Scientist: The surface our minibinder covers on its target, a bacterial DUF5615 domain-containing protein, takes in one face of a helix, a strand, and the turns and loops nearby.

The target sequence is: MKIKLMLDEDVQIELASALKAEGIDAISAQEFGRKGLPDEEQLNFANNNGRVIFTYNVGDFVKLHGTFITQGRDHQGIVVSKQLPISQALKGLLRLVNTLSADEMANRLEFLSNWLE

The starting binder, 64 residues in three helices, is: MSEEERRKEILEAALEYLKTLEKAKDMYEEKVKNGEDGEKMYEKFKKNYKKYLGPENLKKILKQ

Modelled complex:
Amino acid sequence: MKIKLMLDEDVQIELASALKAEGIDAISAQEFGRKGLPDEEQLNFANNNGRVIFTYNVGDFVKLHGTFITQGRDHQGIVVSKQLPISQALKGLLRLVNTLSADEMANRLEFLSNWLE
Amino acid sequence: MSEEERRKEILEAALEYLKTLEKAKDMYEEKVKNGEDGEKMYEKFKKNYKKYLGPENLKKILKQ
């Protein structure tokens, strides 16, 4: 199964459009009225929709990942990054999505910096 | 936020992530020991864990 993405509220909404132009199934929290919700609710929404969440909120999502793992709670995957220009974020996300399957991303957290070359 | 503060936050997040990987190792091993369907998850975890044990991956994370 190919990875489907959800972009967290702090990610440029235009990145979702750029991903779609490359044939990637991506949505933005901003597009669906989920702006301003707690991080755990954003993760749960992504999980319930079979989506890997991408966020610039590294610290909070690393902690949230740890909470889910230690509680035995499943998630569909998390990608974290520092703030990046859209072109760099797009490049890294395309590389990641073209390398990993949705099954491989489940319960996994990836740092986008490892996918920028 | 200053570049030094950003680097500190990334370092703290990377250390927290490594702590989570250590905890997950114990949890997946316990699932396998108890006969739960954890072998697929454990093999997947070992691949991811091995990736982040390498110092080059930590350097890339810290350079964010």
């Amino acid at each position: 199964m190919k990875i489907k993405l959800m972009l967290d509220e702090d990610v440029q909404i235009e990145l979702a459009s750029a991903l779609k132009a490359e044939g990637i199934d991506a949505i933005s929290a901003q597009e669906f009225g989920r702006k301003g919700l707690p991080d755990e609710e954003q993760l749960n929404f992504a999980n319930n929709n079979g989506r890997v969440i991408f966020t610039y909120n590294v610290g909070d999502f690393v902690k949230l990942h740890g909470t889910f793992i230690t509680q035995g709670r499943d998630h569909q995957g998390i990608v974290v990054s520092k703030q990046l220009p859209i072109s760099q974020a797009l490049k890294g996300l395309l590389r990641l999505v073209n390398t990993l399957s949705a099954d491989e991303m489940a319960n996994r957290l990836e740092f986008l910096s490892n996918w920028l070359e | 936020m200053s570049e030094e503060e950003r680097r500190k936050e990334i370092l703290e997040a990377a250390l927290e992530y490594l702590k989570t990987l250590e905890k997950a190792k114990d949890m997946y091993e316990e699932k396998v020991k108890n006969g739960e369907d954890g072998e697929k998850m454990y093999e997947k975890f070992k691949k991811n864990y091995k990736k982040y044990l390498g110092p080059e991956n930590l350097k890339k994370i810290l350079k964010q």

Colleague: The target's helix presents Val58, Val62, His65 and Ile69, while its strand runs from Arg108 to Phe111, with Asn114 just beyond. Nothing here is measured in a lab: structures and outcomes alike are computed. Each variant is made from the current lead, the best design so far, and compared with it.

Scientist: What is the expected outcome of I10L relative to the starting design?

Colleague: Likely comparable, so the starting design stays. In binder helix 1, either side chain rests against target Val58, which seems to accept both of these similarly sized hydrophobic residues.

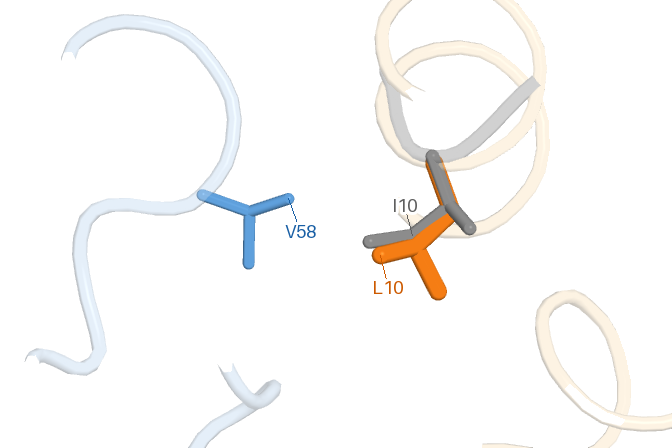
I10L beside target Val58, with the old side chain gray, the new one orange and target residues blue. In every panel, a dashed line is a polar contact in that particular model; a bond that most other predictions lack is treated as absent in the text.

Scientist: Does the binder bind better with K44S/N48Q?

Colleague: Yes, far better by prediction, and this becomes the current lead. In binder helix 2, Lys44 hydrogen-bonds to the backbone of target Asp103 and Ala106, whereas serine makes no lasting contact. Binder Gln48 still lies against target Arg108, without asparagine's hydrogen bond, and binder Asn57 now meets target Asn114. These contacts don't explain so large a gain, and neither replacement can be credited alone.

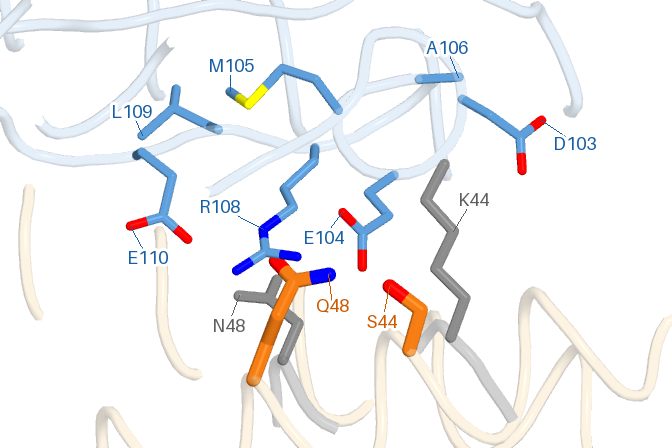
K44S/N48Q with target Asp103, Glu104, Ala106 and Arg108.

Scientist: Would A13Q/M27Y bind better or worse?

Colleague: Far worse, as modelled, with no reliable placement of the binder. In the current lead's helix 1, Ala13 touches target Val62 and Met27 touches target Thr70. Both replacements add bulk, so either might crowd the target's helix.

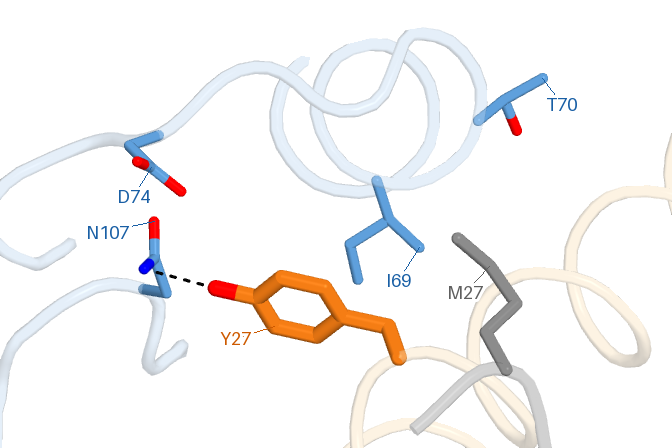
M27Y near target Ile69, Thr70, Asp74 and Asn107.

Scientist: Does A24L leave binding unchanged?

Colleague: No, predicted binding drops sharply. Ala24, in binder helix 1, only grazes target Ile69. Leucine makes fuller contact, but binder Lys40 loses its salt bridge to target Asp103, and binder Met41 leaves target Asn107. The larger side chain may wedge helix 2 away.

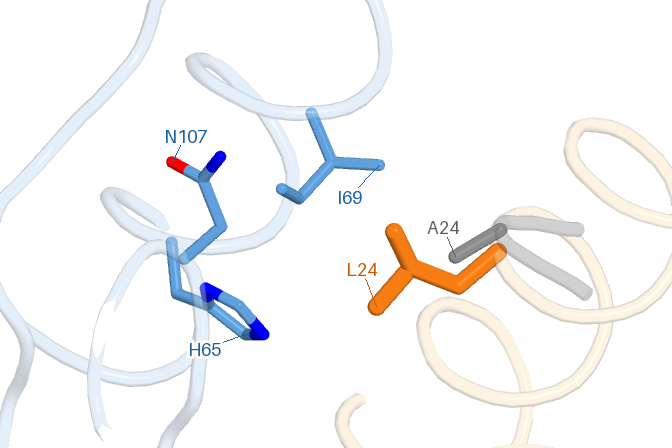
A24L with target His65, Ile69 and Asn107.

Scientist: What should we expect from E16M?

Colleague: Binding is likely comparable, and the current lead stays. Glutamate and methionine both lie along target Val62 and Lys63 from binder helix 1, suggesting that the negative charge matters little here.

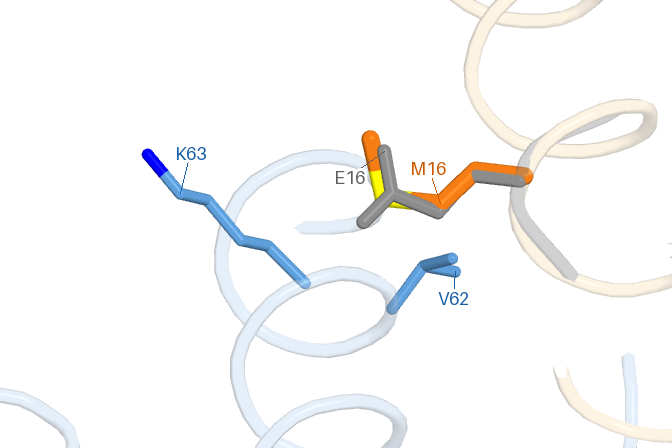
E16M beside target Val62 and Lys63.

Scientist: Does Y52D improve binding?

Colleague: No, it is predicted to be worse. Tyr52, in binder helix 2, rests on target Glu110 and hydrogen-bonds to it and to target Asn114. Aspartate hardly reaches that asparagine, and binder Lys51 loses its salt bridge to the glutamate. The short side chain probably cannot span the gap, and its charge may suit an acidic neighbor poorly.

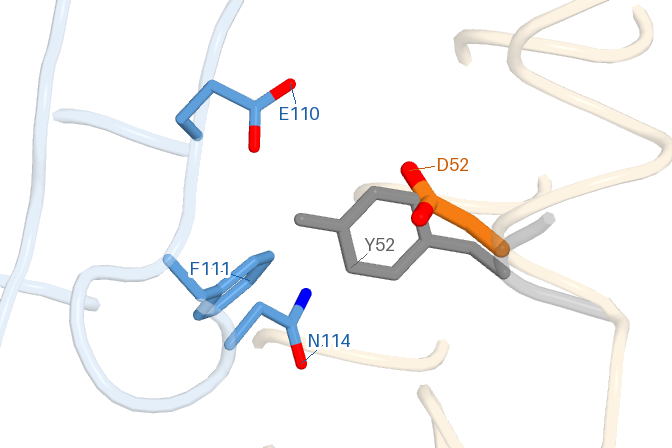
Y52D with target Glu110, Phe111 and Asn114.

Scientist: Is Y17M/K60Q better or worse than the current lead?

Colleague: Far worse in the prediction, which finds no dependable binding arrangement. Tyr17, in binder helix 1, nestles among target His65, Leu109 and Phe111 and hydrogen-bonds to the Leu109 backbone. Methionine has neither the ring nor the hydroxyl. But binder Lys60, which touches target Asn114 from helix 3, also changes, so the cause isn't isolated.

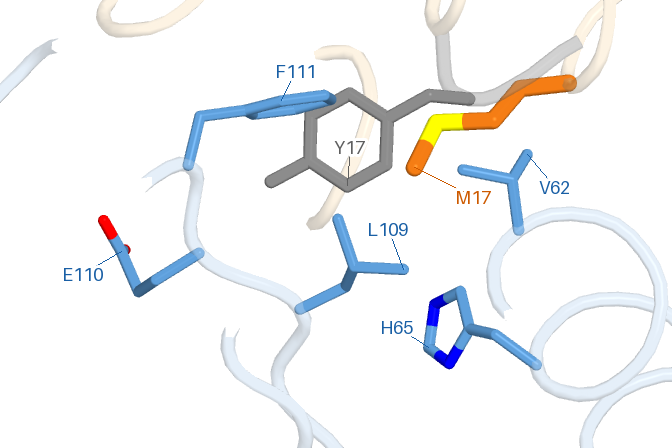
Y17M with target His65, Leu109 and Phe111.

Scientist: Is binding the same with I10L/Y17D?

Colleague: No, computed binding falls steeply, and the binder's position becomes uncertain. Since I10L alone makes little difference in the starting design, Y17D is the likelier cause. It would put a short, charged side chain where the ring meets target Leu109 and Phe111, and burying a charge is costly.

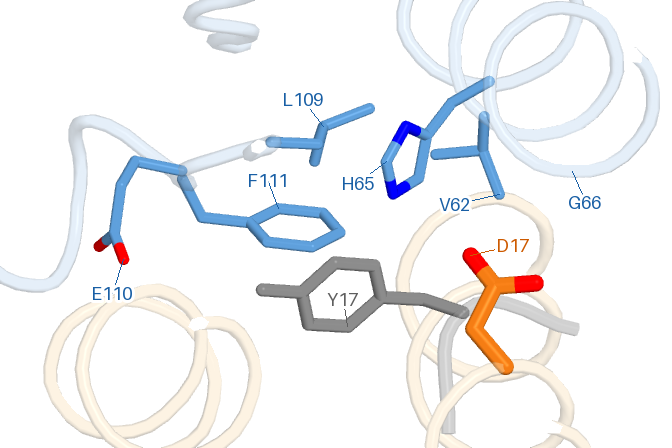
Y17D laid onto the earlier design's pose, near target His65, Leu109 and Phe111.

Scientist: What is the outlook for N57D?

Colleague: Binding is likely much impaired, and no trustworthy complex emerges. Asn57, in binder helix 3, sits against target Asn114. Aspartate has nearly the same shape but is negative and lacks the amide's hydrogen-bond donor. That may be unwelcome on a stretch of target that carries Glu110 and Glu117.

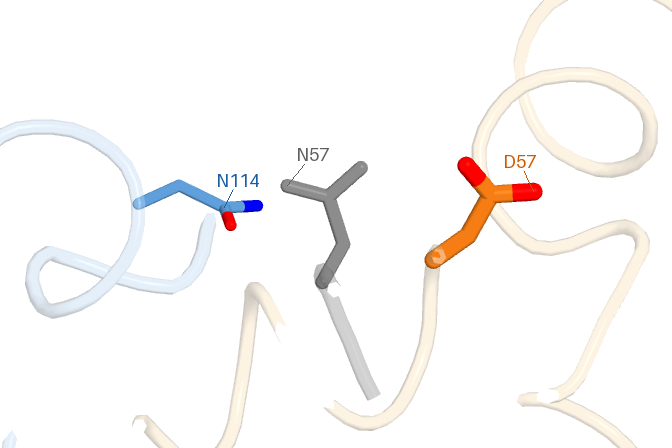
N57D beside target Asn114.

Scientist: Does the binder do better with F45W?

Colleague: No, modelled binding is worse. Phe45, in binder helix 2, presses against target Ile69, while tryptophan keeps no steady hold on the target. Binder Tyr52 regains a hydrogen bond to the backbone of target Phe111, evidently too little to compensate. The larger ring may not fit.

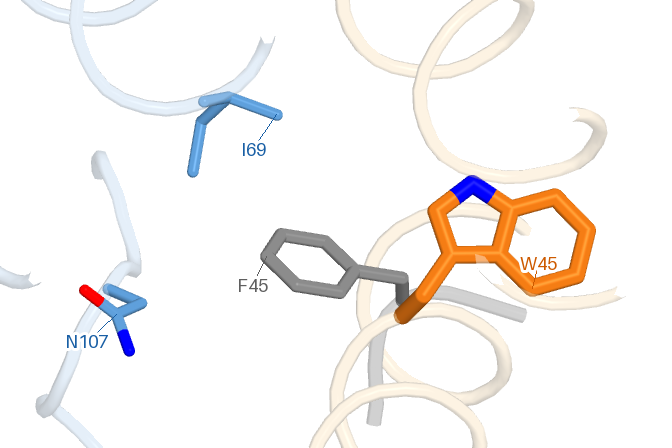
F45W with target Ile69 and Asn107.

Scientist: Would K60R/I61V bind better or worse?

Colleague: Neither; it is predicted to be about the same and isn't kept. In binder helix 3, Arg60 maintains contact with target Asn114, adding a salt bridge to target Glu117 and a backbone hydrogen bond to target Ser113. Binder Val61 touches target Phe111, as isoleucine does. The new bonds may be worth little, or the smaller valine may offset them.

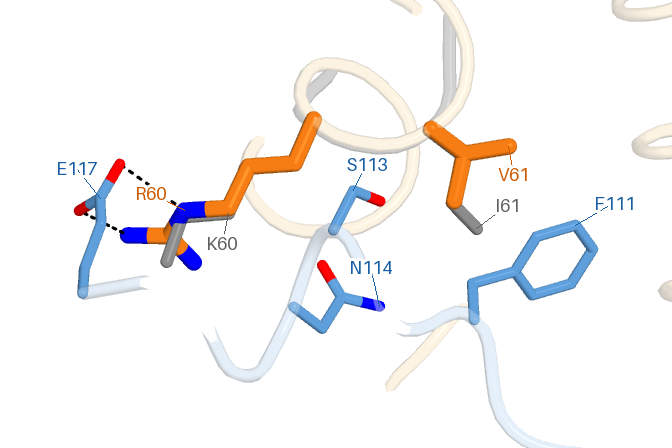
K60R/I61V with target Phe111, Ser113, Asn114 and Glu117.

Scientist: Does K40R/S44D leave binding as it is?

Colleague: No, expected binding goes down. In binder helix 2, Arg40 loses lysine's salt bridge to target Asp103 despite keeping the charge. Neither serine nor aspartate at binder position 44 makes a persistent contact, though an acid near target Asp103 and Glu104 could be unfavorable. Either replacement might be responsible.

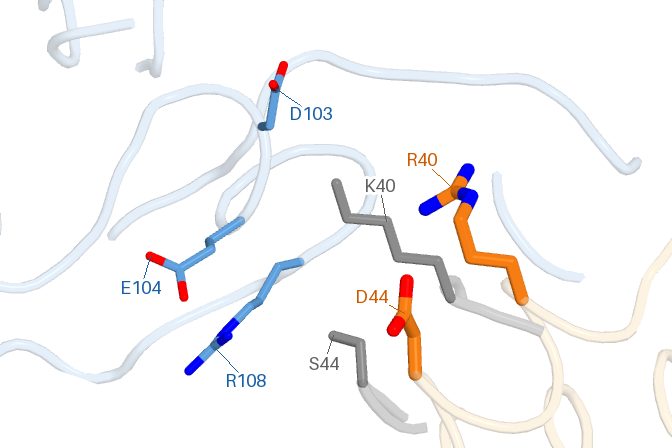
K40R/S44D near target Asp103, Glu104 and Arg108.

Scientist: How is Q48E/K60T expected to compare?

Colleague: Likely severely impaired. Binder Glu48 gains a salt bridge to target Arg108 but also approaches the like charge of target Glu110, which loses its bonds to binder Lys51 and Tyr52. Binder Thr60 still touches target Asn114. Repulsion could be upsetting the polar network, although K60T may contribute.

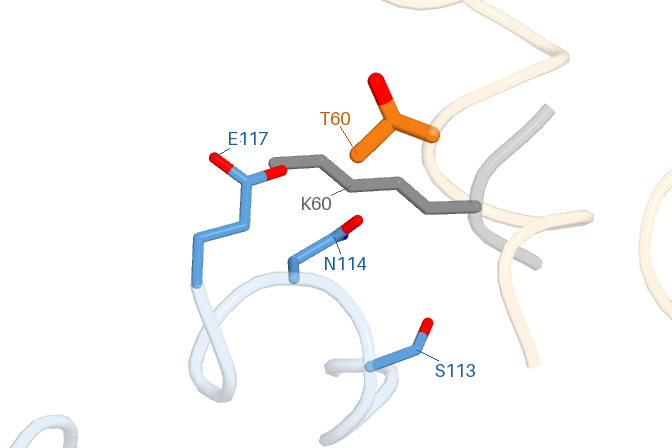
K60T with target Ser113, Asn114 and Glu117.

Scientist: Is binding better with Y17L/F45L?

Colleague: No, it is computed to be far worse, with no well-defined complex. Two binder rings go at once, one facing target His65, Leu109 and Phe111, the other target Ile69. Leucine is hydrophobic too, so that property alone seems insufficient for at least one site.

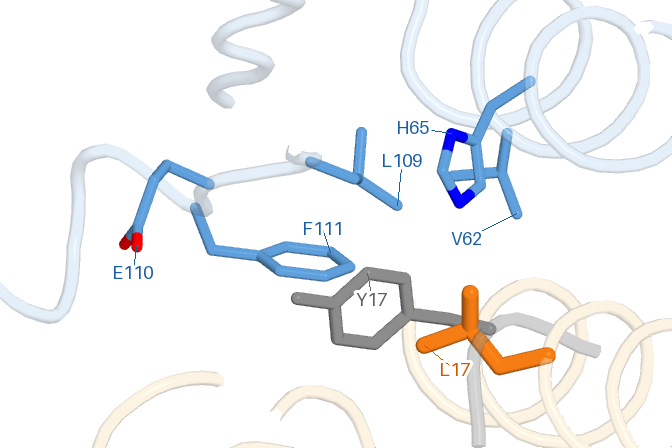
Y17L with target His65, Leu109 and Phe111.

Scientist: Which way would Y17R/A24K move binding?

Colleague: Far toward worse, by prediction, and the binder cannot be placed with confidence. These replacements would bring long, positive side chains toward target Leu109, Phe111 and Ile69. Either could suit those nonpolar surroundings poorly.

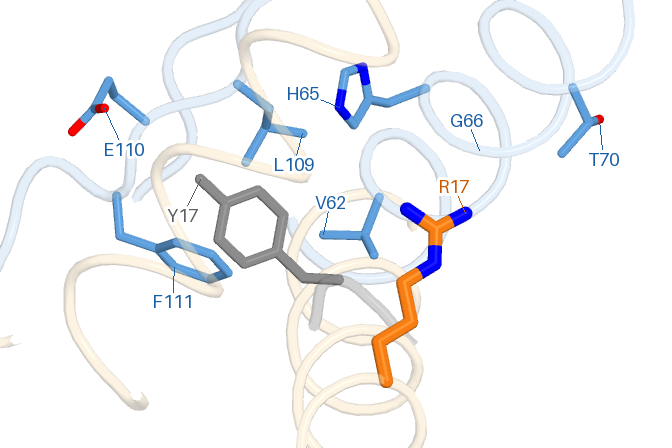
Y17R laid onto the earlier design's pose, near target His65, Leu109 and Phe111.

Scientist: Does binding hold steady with Y17L/Q48M?

Colleague: No, modelled binding drops a long way, and the binder shifts. Its Leu17 touches target Val62 instead of tyrosine's partners, its Met48 loses target Arg108, and its Ile10 leaves target Val58. Both replaced residues normally engage the target's strand, so losing them together may let the binder slide.

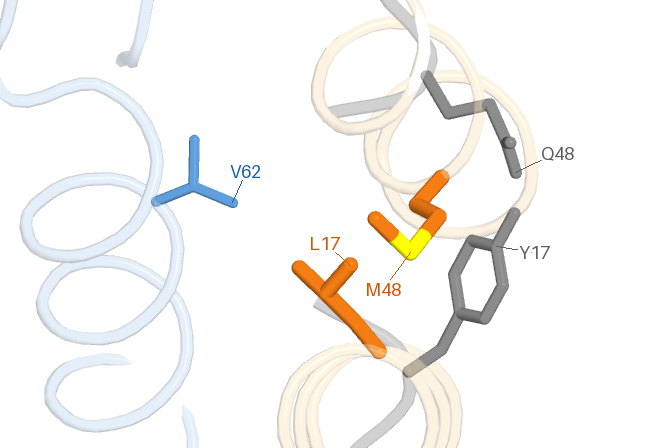
Y17L/Q48M near target Val62, with the old binder laid onto the new pose.

Scientist: What is the expected result of A14V/D26E?

Colleague: Likely improved, and it becomes the current lead. In binder helix 1, Val14 reaches target Phe111, which alanine does not, while position 26 stays off the target either way. Binder Tyr52 also recovers its hydrogen bond to that phenylalanine's backbone, though binder Lys40 loses its salt bridge. Extra hydrophobic packing is a plausible reason, but A14V is never tried alone.

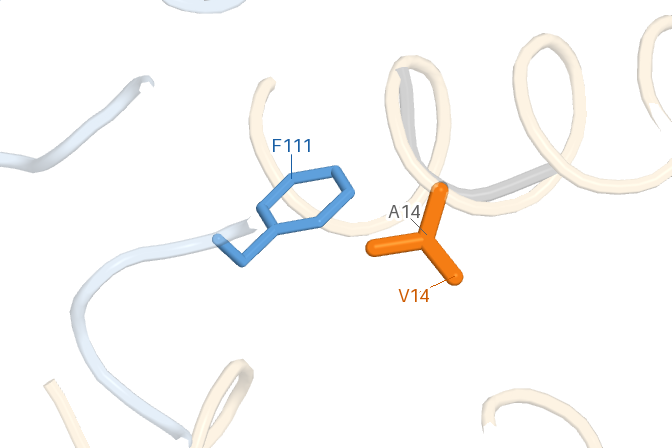
A14V beside target Phe111.

Scientist: Does Y52L make the binder bind better?

Colleague: No, worse, according to the prediction. Leucine gives up tyrosine's hydrogen bonds to target Glu110, Asn114 and the Phe111 backbone, and binder Val14 also loses touch with target Phe111. Taken with Y52D, this suggests that the site needs tyrosine's reach and polar tip.

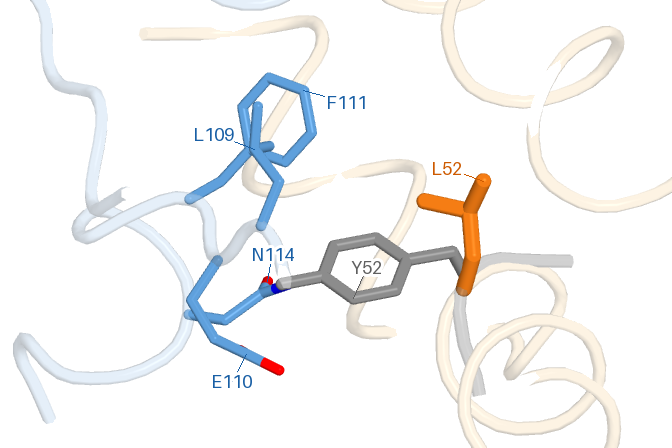
Y52L with target Leu109, Glu110, Phe111 and Asn114.

Scientist: Would L53S bind better or worse?

Colleague: Better, as computed, making it the current lead. Neither residue at this position in binder helix 2 steadily touches the target. Elsewhere, binder Ala13 meets target Phe111, and binder Gln48 gains hydrogen bonds to target Arg108 and the Leu109 backbone, while some packing on target Asn114 is lost. The helices may settle differently, but the contacts don't show why.

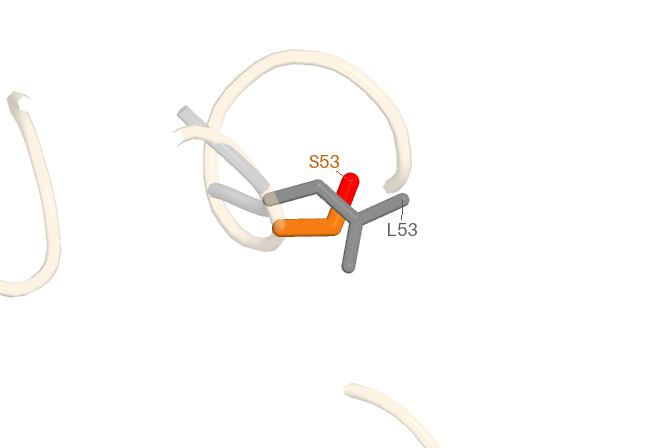
L53S, with no target residue close enough to be drawn.

Scientist: Which design is best overall?

Colleague: The one carrying A14V/D26E/K44S/N48Q/L53S. It is predicted to bind far better than the starting design, with a confidently modelled interface.

Its sequence is: MSEEERRKEILEAVLEYLKTLEKAKEMYEEKVKNGEDGEKMYESFKKQYKKYSGPENLKKILKQ

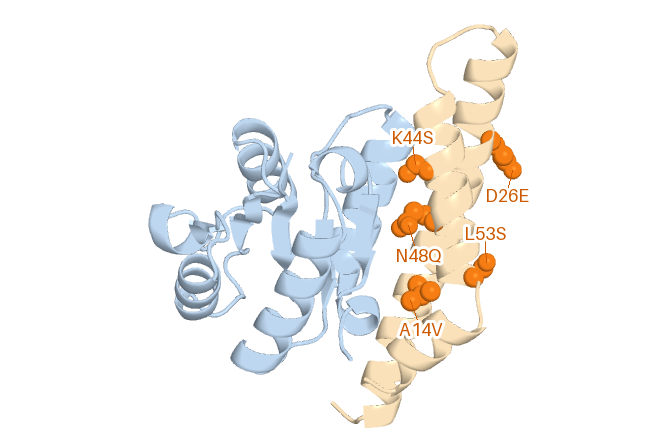
The whole final complex, with the target pale blue, the binder pale orange and side chains that differ from the start as orange spheres.

Scientist: So what does this target want from a binder?

Colleague: The predictions favor a grip on the target's strand that combines packing with hydrogen bonds. Binder Tyr17 bonds to the backbone of target Leu109, and binder Tyr52 to that of target Phe111. Every variant lacking either tyrosine fares worse, though position 17 never changes alone. Binder Gln48 offers a neutral amide that bonds to both target Arg108 and Glu110, binder Lys51 pairs with that glutamate, and binder Asn57 meets target Asn114.

Around these, the favored design has nonpolar side chains sized to fit: binder Ala13, Val14 and Ile61 on target Phe111, and binder Phe45 on target Ile69. Serine is preferred to leucine at binder position 53, without direct contact, while positions 10, 16, 60 and 61 tolerate some change.

The predictions argue against extra bulk at binder positions 24 and 45, and against aspartate at 52, 57 and probably 17. Acids at 44 and 48 are suspect too, though that evidence comes only from paired replacements.